The target is a bacterial ABM domain-containing protein, possibly one domain of a longer chain, and its partner here is a 63-residue minibinder.

Target sequence: MVGCSQSYVVNGAGYLLQYTSTMSYIVHVTAVVKGDLERIEALINDYRYNCLQNQPGMKSFFVCRSLDQPNVFLYTQVFKDADAHKVHIEGDDPKTFFAKMEAENFHFQGRWMAGQEIDSVPSGHLLN

Starting binder: MLEIDGVKVLSISEEHSEKGNVYVIVLYLDEDDNYRVAYGPKSEFLEALKNGKLYEFLKKYRQ

Folding the sequences together gives this model.
Amino acid sequence: MVGCSQSYVVNGAGYLLQYTSTMSYIVHVTAVVKGDLERIEALINDYRYNCLQNQPGMKSFFVCRSLDQPNVFLYTQVFKDADAHKVHIEGDDPKTFFAKMEAENFHFQGRWMAGQEIDSVPSGHLLN
Amino acid sequence: MLEIDGVKVLSISEEHSEKGNVYVIVLYLDEDDNYRVAYGPKSEFLEALKNGKLYEFLKKYRQ
């Protein structure tokens, strides 16, 4: 009997499915914050809104609160390609967000993982 | 793009909490090809995959 031979590419604390084509560029961010959580959430929502308004290359930006860790926010950002992600990280929206966090003396430490969307399934199962 | 149980899945990531719980973050396309995220317990996710019920899990935990 053959068990699942599927392996995952792990970067940091999570799985990242790699994409072998020029499809969407996906970023997952784990953000540990310190400060007023309601205000930080409002700032993050403003940041999300501004990104979606200003950056046509950003297709989606989802924000969640961690179920277990009240000072942790989880992002999922979808860009049309890697160049759109580069435009984002070099653009004004992240700079404005961090400036607002700094102005209120909030702390934000983000760690992110990125990968291209995959367009094929390796032989074998995704999970056991 | 992976297709699992008829669902177009673009990414699966994990959160490991300080309490020892593990959650999954699943980026997928719904029936209208809109991007969606589901975020829920890994144990329920794996059980759903075993039983061919991924979309039920995704609907339950859709953000």
């Amino acid at each position: 009997m053959v068990g699942c031979s599927q392996s995952y590419v792990v970067n940091g604390a999570g799985y990242l499915l790699q994409y072998t084509s020029t499809m969407s560029y996906i970023v997952h961010v784990t953000a540990v914050v310190k400060g007023d959580l309601e205000r930080i959430e409002a700032l993050i929502n403003d940041y999300r809104y501004n990104c979606l308004q200003n950056q046509p290359g950003m297709k989606s930006f989802f924000v969640c609160r961690s179920l277990d860790q009240p000072n942790v926010f989880l992002y999922t950002q979808v860009f049309k390609d890697a160049d759109a992600h580069k435009v984002h990280i070099e653009g004004d929206d992240p700079k404005t967000f961090f400036a607002k966090m700094e102005a209120e003396n909030f702390h934000f430490q983000g760690r992110w993982m990125a990968g291209q969307e995959i367009d094929s399934v390796p032989s074998g199962h995704l999970l056991n | 793009m992976l297709e699992i149980d008829g669902v177009k899945v673009l990414s699966i990531s994990e959160e490991h909490s300080e309490k020892g719980n593990v959650y999954v973050i699943v980026l997928y396309l719904d029936e209208d090809d809109n991007y969606r995220v589901a975020y829920g317990p890994k144990s329920e996710f794996l059980e759903a995959l075993k039983n061919g019920k991924l979309y039920e899990f995704l609907k339950k935990y859709r953000q």

The target's site spans strand residues, including I26, H28, F62, C64, L74, T76 and V78, and loops around S66 to Q69, E117 to D119, and L126 and L127. All structures and binding effects here are model predictions, and experiments might show otherwise. Each step mutates the best binder so far, called the reference, and is judged against it. The first reference is the starting binder, which has no reliable placement on the target and so no contacts to describe.

What happens when H16V puts a small, branched hydrophobic residue in the binder's second strand? The predicted effect is negative. The binder still has no settled position, so contacts cannot explain the decline, and H16 stays.

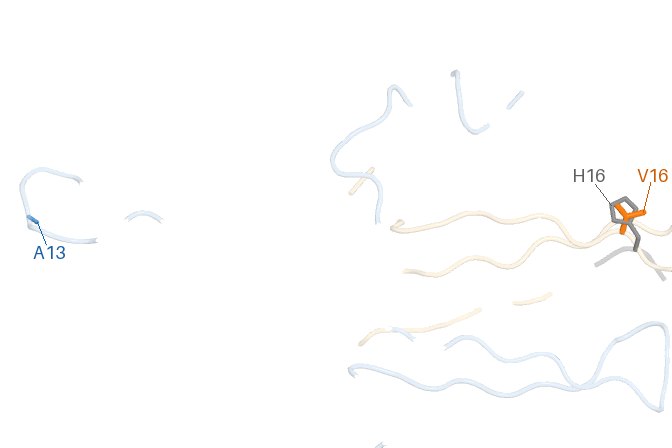
H16V is shown near target A13, with the old side chain in gray, the new one in orange and target residues in blue, as in all close-ups. Each close-up shows one of several predicted models, with close polar atoms joined by dashes; the text follows the consensus of the predictions, so the two can differ.

How does the binder respond to E3V, which removes a charge from its first strand, together with Q63T at its tail? The pair is computed to be unfavorable. The placement remains uncertain, and neither mutation can be singled out.

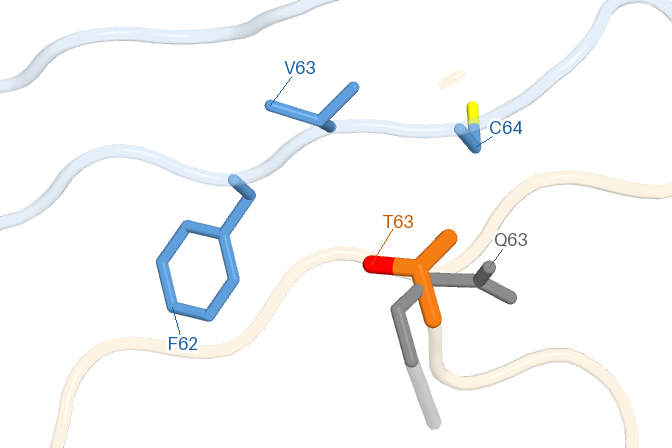
Q63T is shown with target F62, V63 and C64.

What if three binder leucines change at once, through L27Q in the third strand and L46K and L49A in the helix? This step is predicted to be damaging, and no dependable complex emerges. Losing so much hydrophobic surface may weaken the fold or a potential binding face.

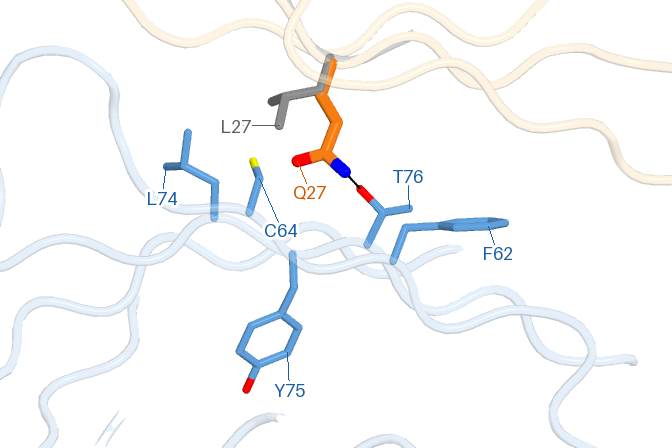
L27Q is shown with target F62, C64, L74 and T76, the old binder laid onto the new pose.

Where do M1K and L2V, at the start of the chain, lead when combined with Y39L in the fourth strand? The predicted effect is negative. With the binding mode still unresolved, the added charge cannot be separated from the smaller side chains as a cause.

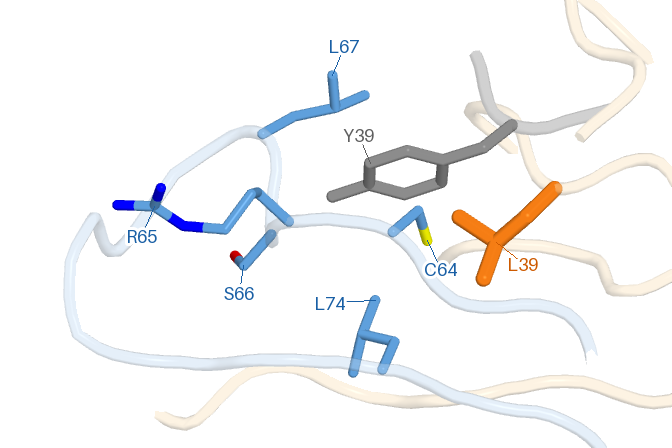
Y39L is shown with target C64, S66, L67 and L74.

What comes of E14G and H16Y, which remove one side chain and enlarge another in the second strand? They are computed to be unfavorable, and the binder stays unplaced. Glycine often destabilizes strands, although its role is not isolated here.

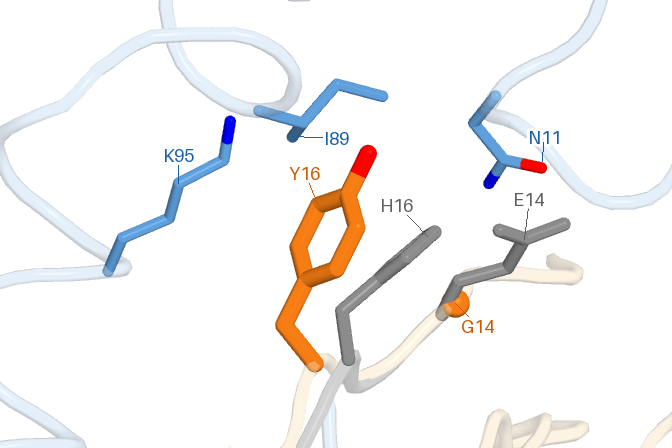
E14G and H16Y are shown with target N11, I89 and K95, the old binder laid onto the new pose.

How about moving charges, with H16K in the second strand and K42E in the helix? The combination is predicted to be damaging. There is no trustworthy interface to interpret, and the starting binder remains the reference.

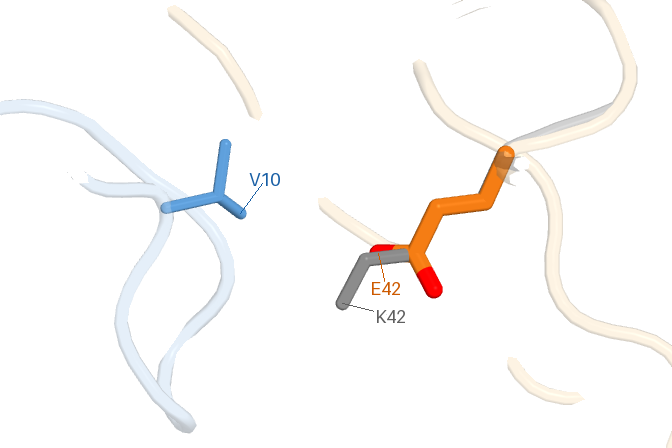
K42E is shown with target V10, the old binder laid onto the new pose.

What does M1P do, exchanging the binder's flexible first residue for a rigid proline? The predicted effect is strongly positive, and this design becomes the reference. The binder now has a well-defined position, with P1 just grazing target E117, I118 and D119. Such light contact does not explain so large a gain. Proline may restrain the chain end next to L2, which lies against target I118 and L126.

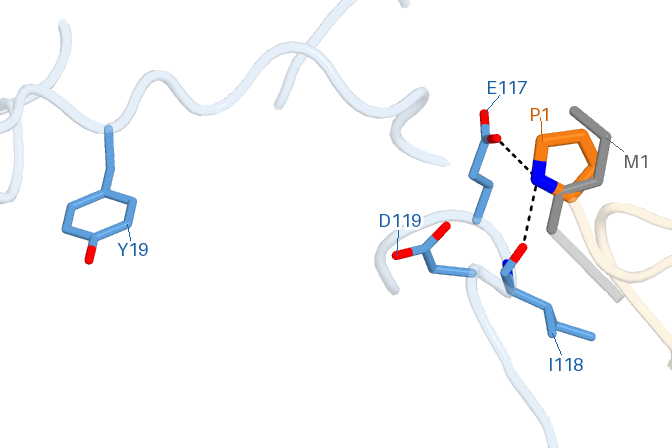
M1P is shown with target Y19, E117, I118 and D119.

Binder E15, in the second strand, hydrogen-bonds to target S66 and Q69 and rests against L74. What follows when E15R reverses its charge? The mutation is computed to be highly unfavorable and is dropped. The complex loses its defined arrangement, perhaps because the long, positive arginine fits poorly beside L74 and the neighboring loop.

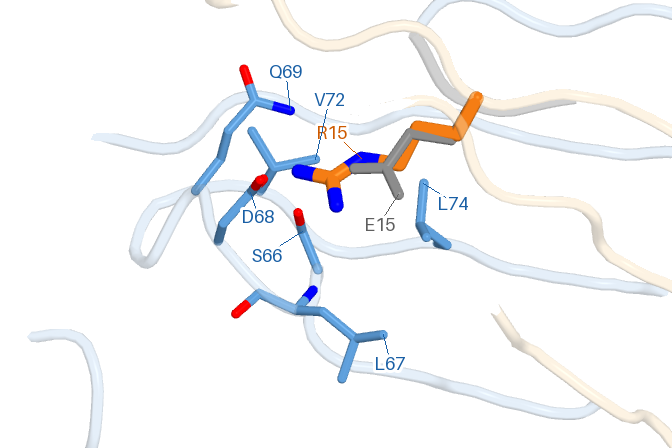
E15R is shown with target S66, D68, Q69 and L74, the variant laid onto the earlier design's pose.

What about E15H at that same position, joined by K19L and L49V? In the reference, loop residue K19 lies against target D68, and helix residue L49 brushes target L126 and L127. The set is predicted to be advantageous, and all three mutations carry forward. H15 keeps the packing on L74 without the hydrogen bonds, L19 still meets D68, and V49 has no lasting target contact. No single mutation can take the credit. Still, the glutamate's hydrogen bonds appear dispensable, suggesting that arginine's trouble comes from its own length or charge.

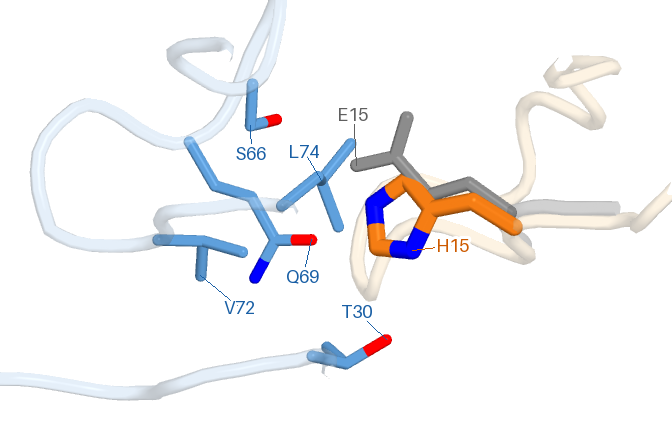
E15H is shown with target T30, S66, Q69, V72 and L74.

How do P1W, I4L and S11A fare together? Binder P1 grazes target E117 to D119, I4 makes no persistent contact, and S11, in the second strand, sits against target I26 and hydrogen-bonds to H28. The predicted effect is strongly negative, and the binder can no longer be placed reliably. Losing the proline or the serine's hydroxyl could each account for this.

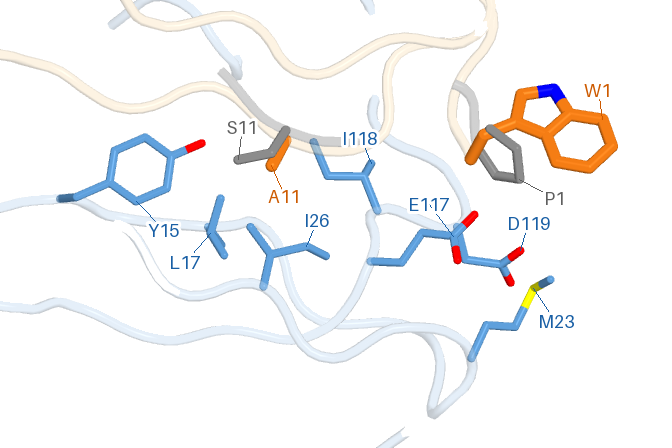
P1W and S11A are shown with target M23, I26 and E117 to D119.

What if consecutive residues of the second strand change, through S11D, I12L and S13T? Besides S11's contacts with target I26 and H28, binder I12 lightly touches target I118 and L126, and S13 leans on H28. This step is predicted to be severely damaging. Yet D11 retains the packing and hydrogen bond, T13 still meets H28, and L12 loses only the touch on L126. The contacts leave the size of the loss unexplained, though a partly buried aspartate could be costly.

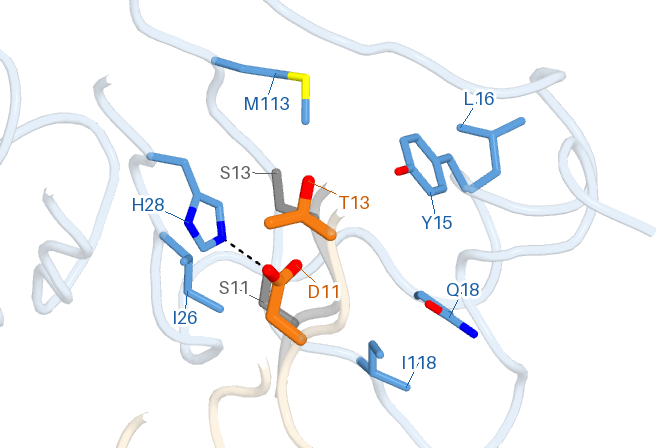
S11D and S13T are shown with target Y15, I26, H28 and I118.

Binder L2 nestles against target I118 and L126, and binder L27 against target I26, T76 and V78. What is the effect of making both aromatic, with L2F and L27F? The pair is computed to be very unfavorable, leaving no clear binding mode. Phenylalanine is also hydrophobic, so the likely problem is bulk or shape at one or both positions.

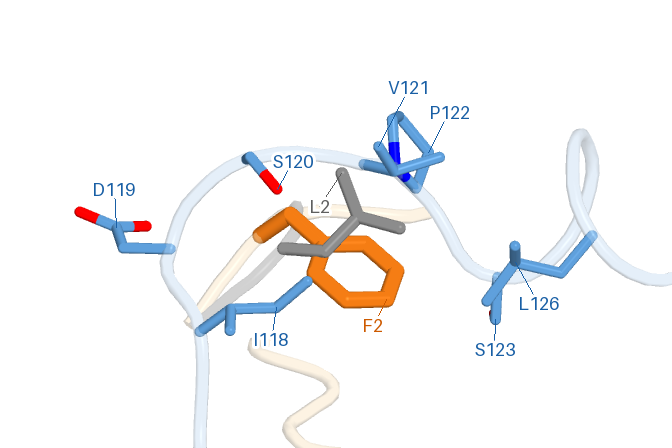
L2F is shown with target I118, D119, P122 and L126.

What happens with E18D and Y35W? Binder loop residue E18 lies against target Q69 and hydrogen-bonds to it through the backbone, while Y35, in the fourth strand, covers target K59, S60, F62 and V78. The predicted effect is negative by a wide margin, and the placement becomes uncertain. Tryptophan may be too large for this patch, or the shorter aspartate may disturb the loop.

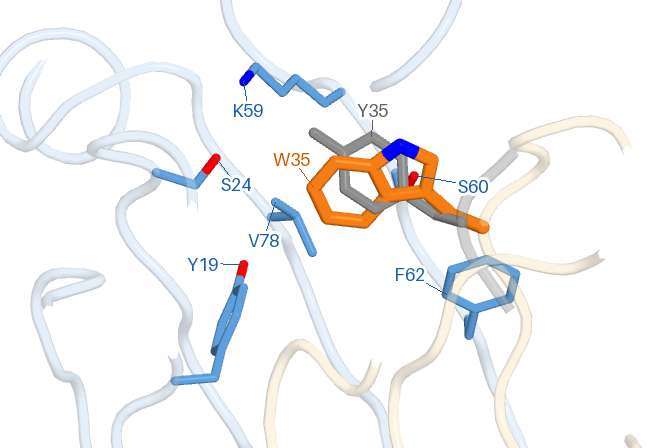
Y35W is shown with target K59, S60, F62 and V78.

Binder Y39 lies across target C64, S66, L67 and L74 and hydrogen-bonds to the backbone of L67. What does Y39F, which removes only its hydroxyl, do? It is predicted to be highly damaging, and the defined complex is lost. Since the ring remains, the hydrogen bond probably matters greatly, fixing the side chain against the target's loop.

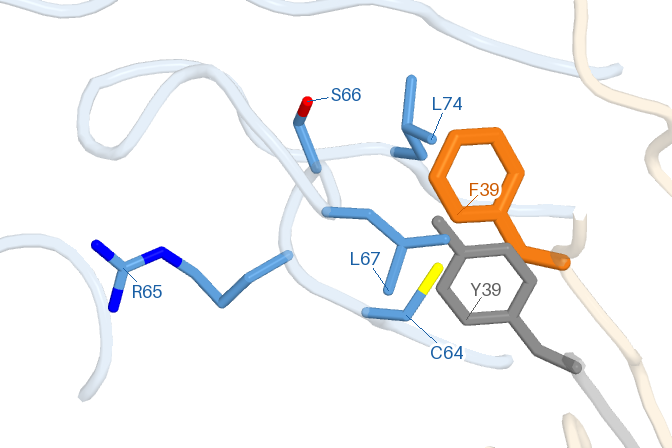
Y39F is shown with target C64, R65, S66, L67 and L74.

How does the binder take P1I, L2E and V49L? Its P1 skims target E117 to D119, L2 rests on target I118 and L126, and V49 has no regular partner. The set is computed to be strongly unfavorable, with no dependable placement. An earlier well-placed reference had L49, so suspicion falls on losing the proline or on bringing a negative charge to a hydrophobic patch near acidic residues.

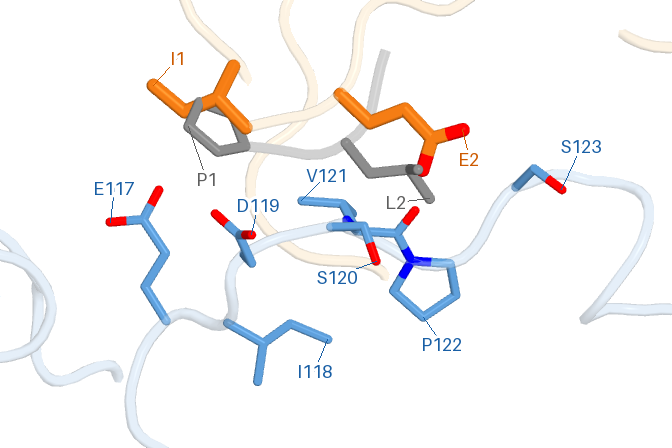
L2E and P1I are shown with target E117, I118, D119 and P122.

What results from Y35H together with R62L? Binder Y35 covers target K59, S60, F62 and V78, whereas binder R62, near the tail, has no steady contact. The predicted effect is positive, and both mutations are kept. H35 preserves the packing and adds a hydrogen bond to S60, while L62 also lacks a steady partner. The smaller, polar ring plausibly suits this patch, although R62L may contribute indirectly.

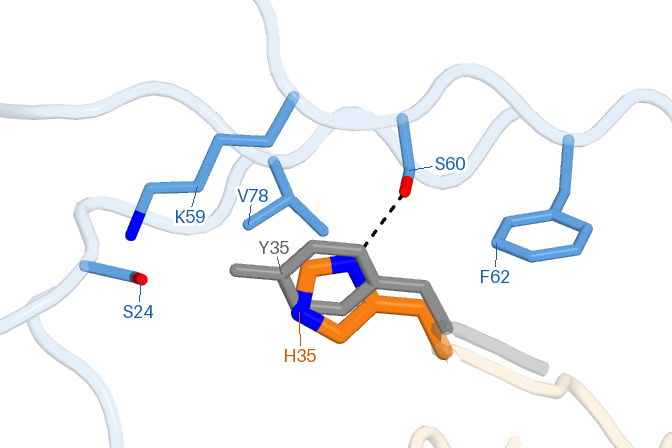
Y35H is shown with target S24, K59, S60, F62 and V78.

This design is the best overall. It carries M1P, E15H, K19L, Y35H, L49V and R62L, has a confidently modelled interface, and is predicted to bind far better than the start.

Final binder: PLEIDGVKVLSISEHHSELGNVYVIVLYLDEDDNHRVAYGPKSEFLEAVKNGKLYEFLKKYLQ

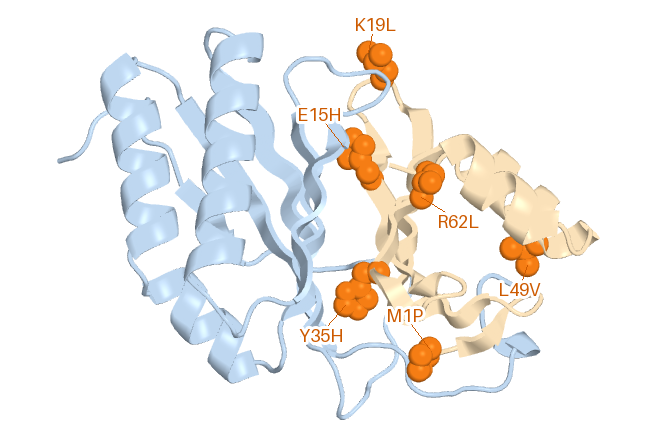
The final complex has the target in pale blue, the binder in pale orange and the side chains that differ from the start as orange spheres.

For this target, the predictions favor a binder sheet that combines fitted hydrophobic side chains with well-placed polar groups. The clearest single-mutation evidence supports proline at binder position 1, despite its minimal contact, and tyrosine at 39, reaching the backbone of target L67. Binder L27 and V37 cover the target's strands around T76, L2 meets target I118, L10 pairs with the I118 backbone, and F45 and L46 meet target L127.

On the polar side, the favored design has small serines at 11 and 13 facing target H28, and histidines at 15 and 35 against target L74 and S60, respectively. Binder S17, N21 and Y23 hydrogen-bond to target D68, though they, like several of the hydrophobic contacts, are untested by mutation.

The predictions argue against arginine at binder position 15 and against removing the hydroxyl at 39. More tentatively, because these mutations come in groups, they discourage replacing P1, putting larger rings at 2, 27 or 35, and placing acidic residues at 2 or 11.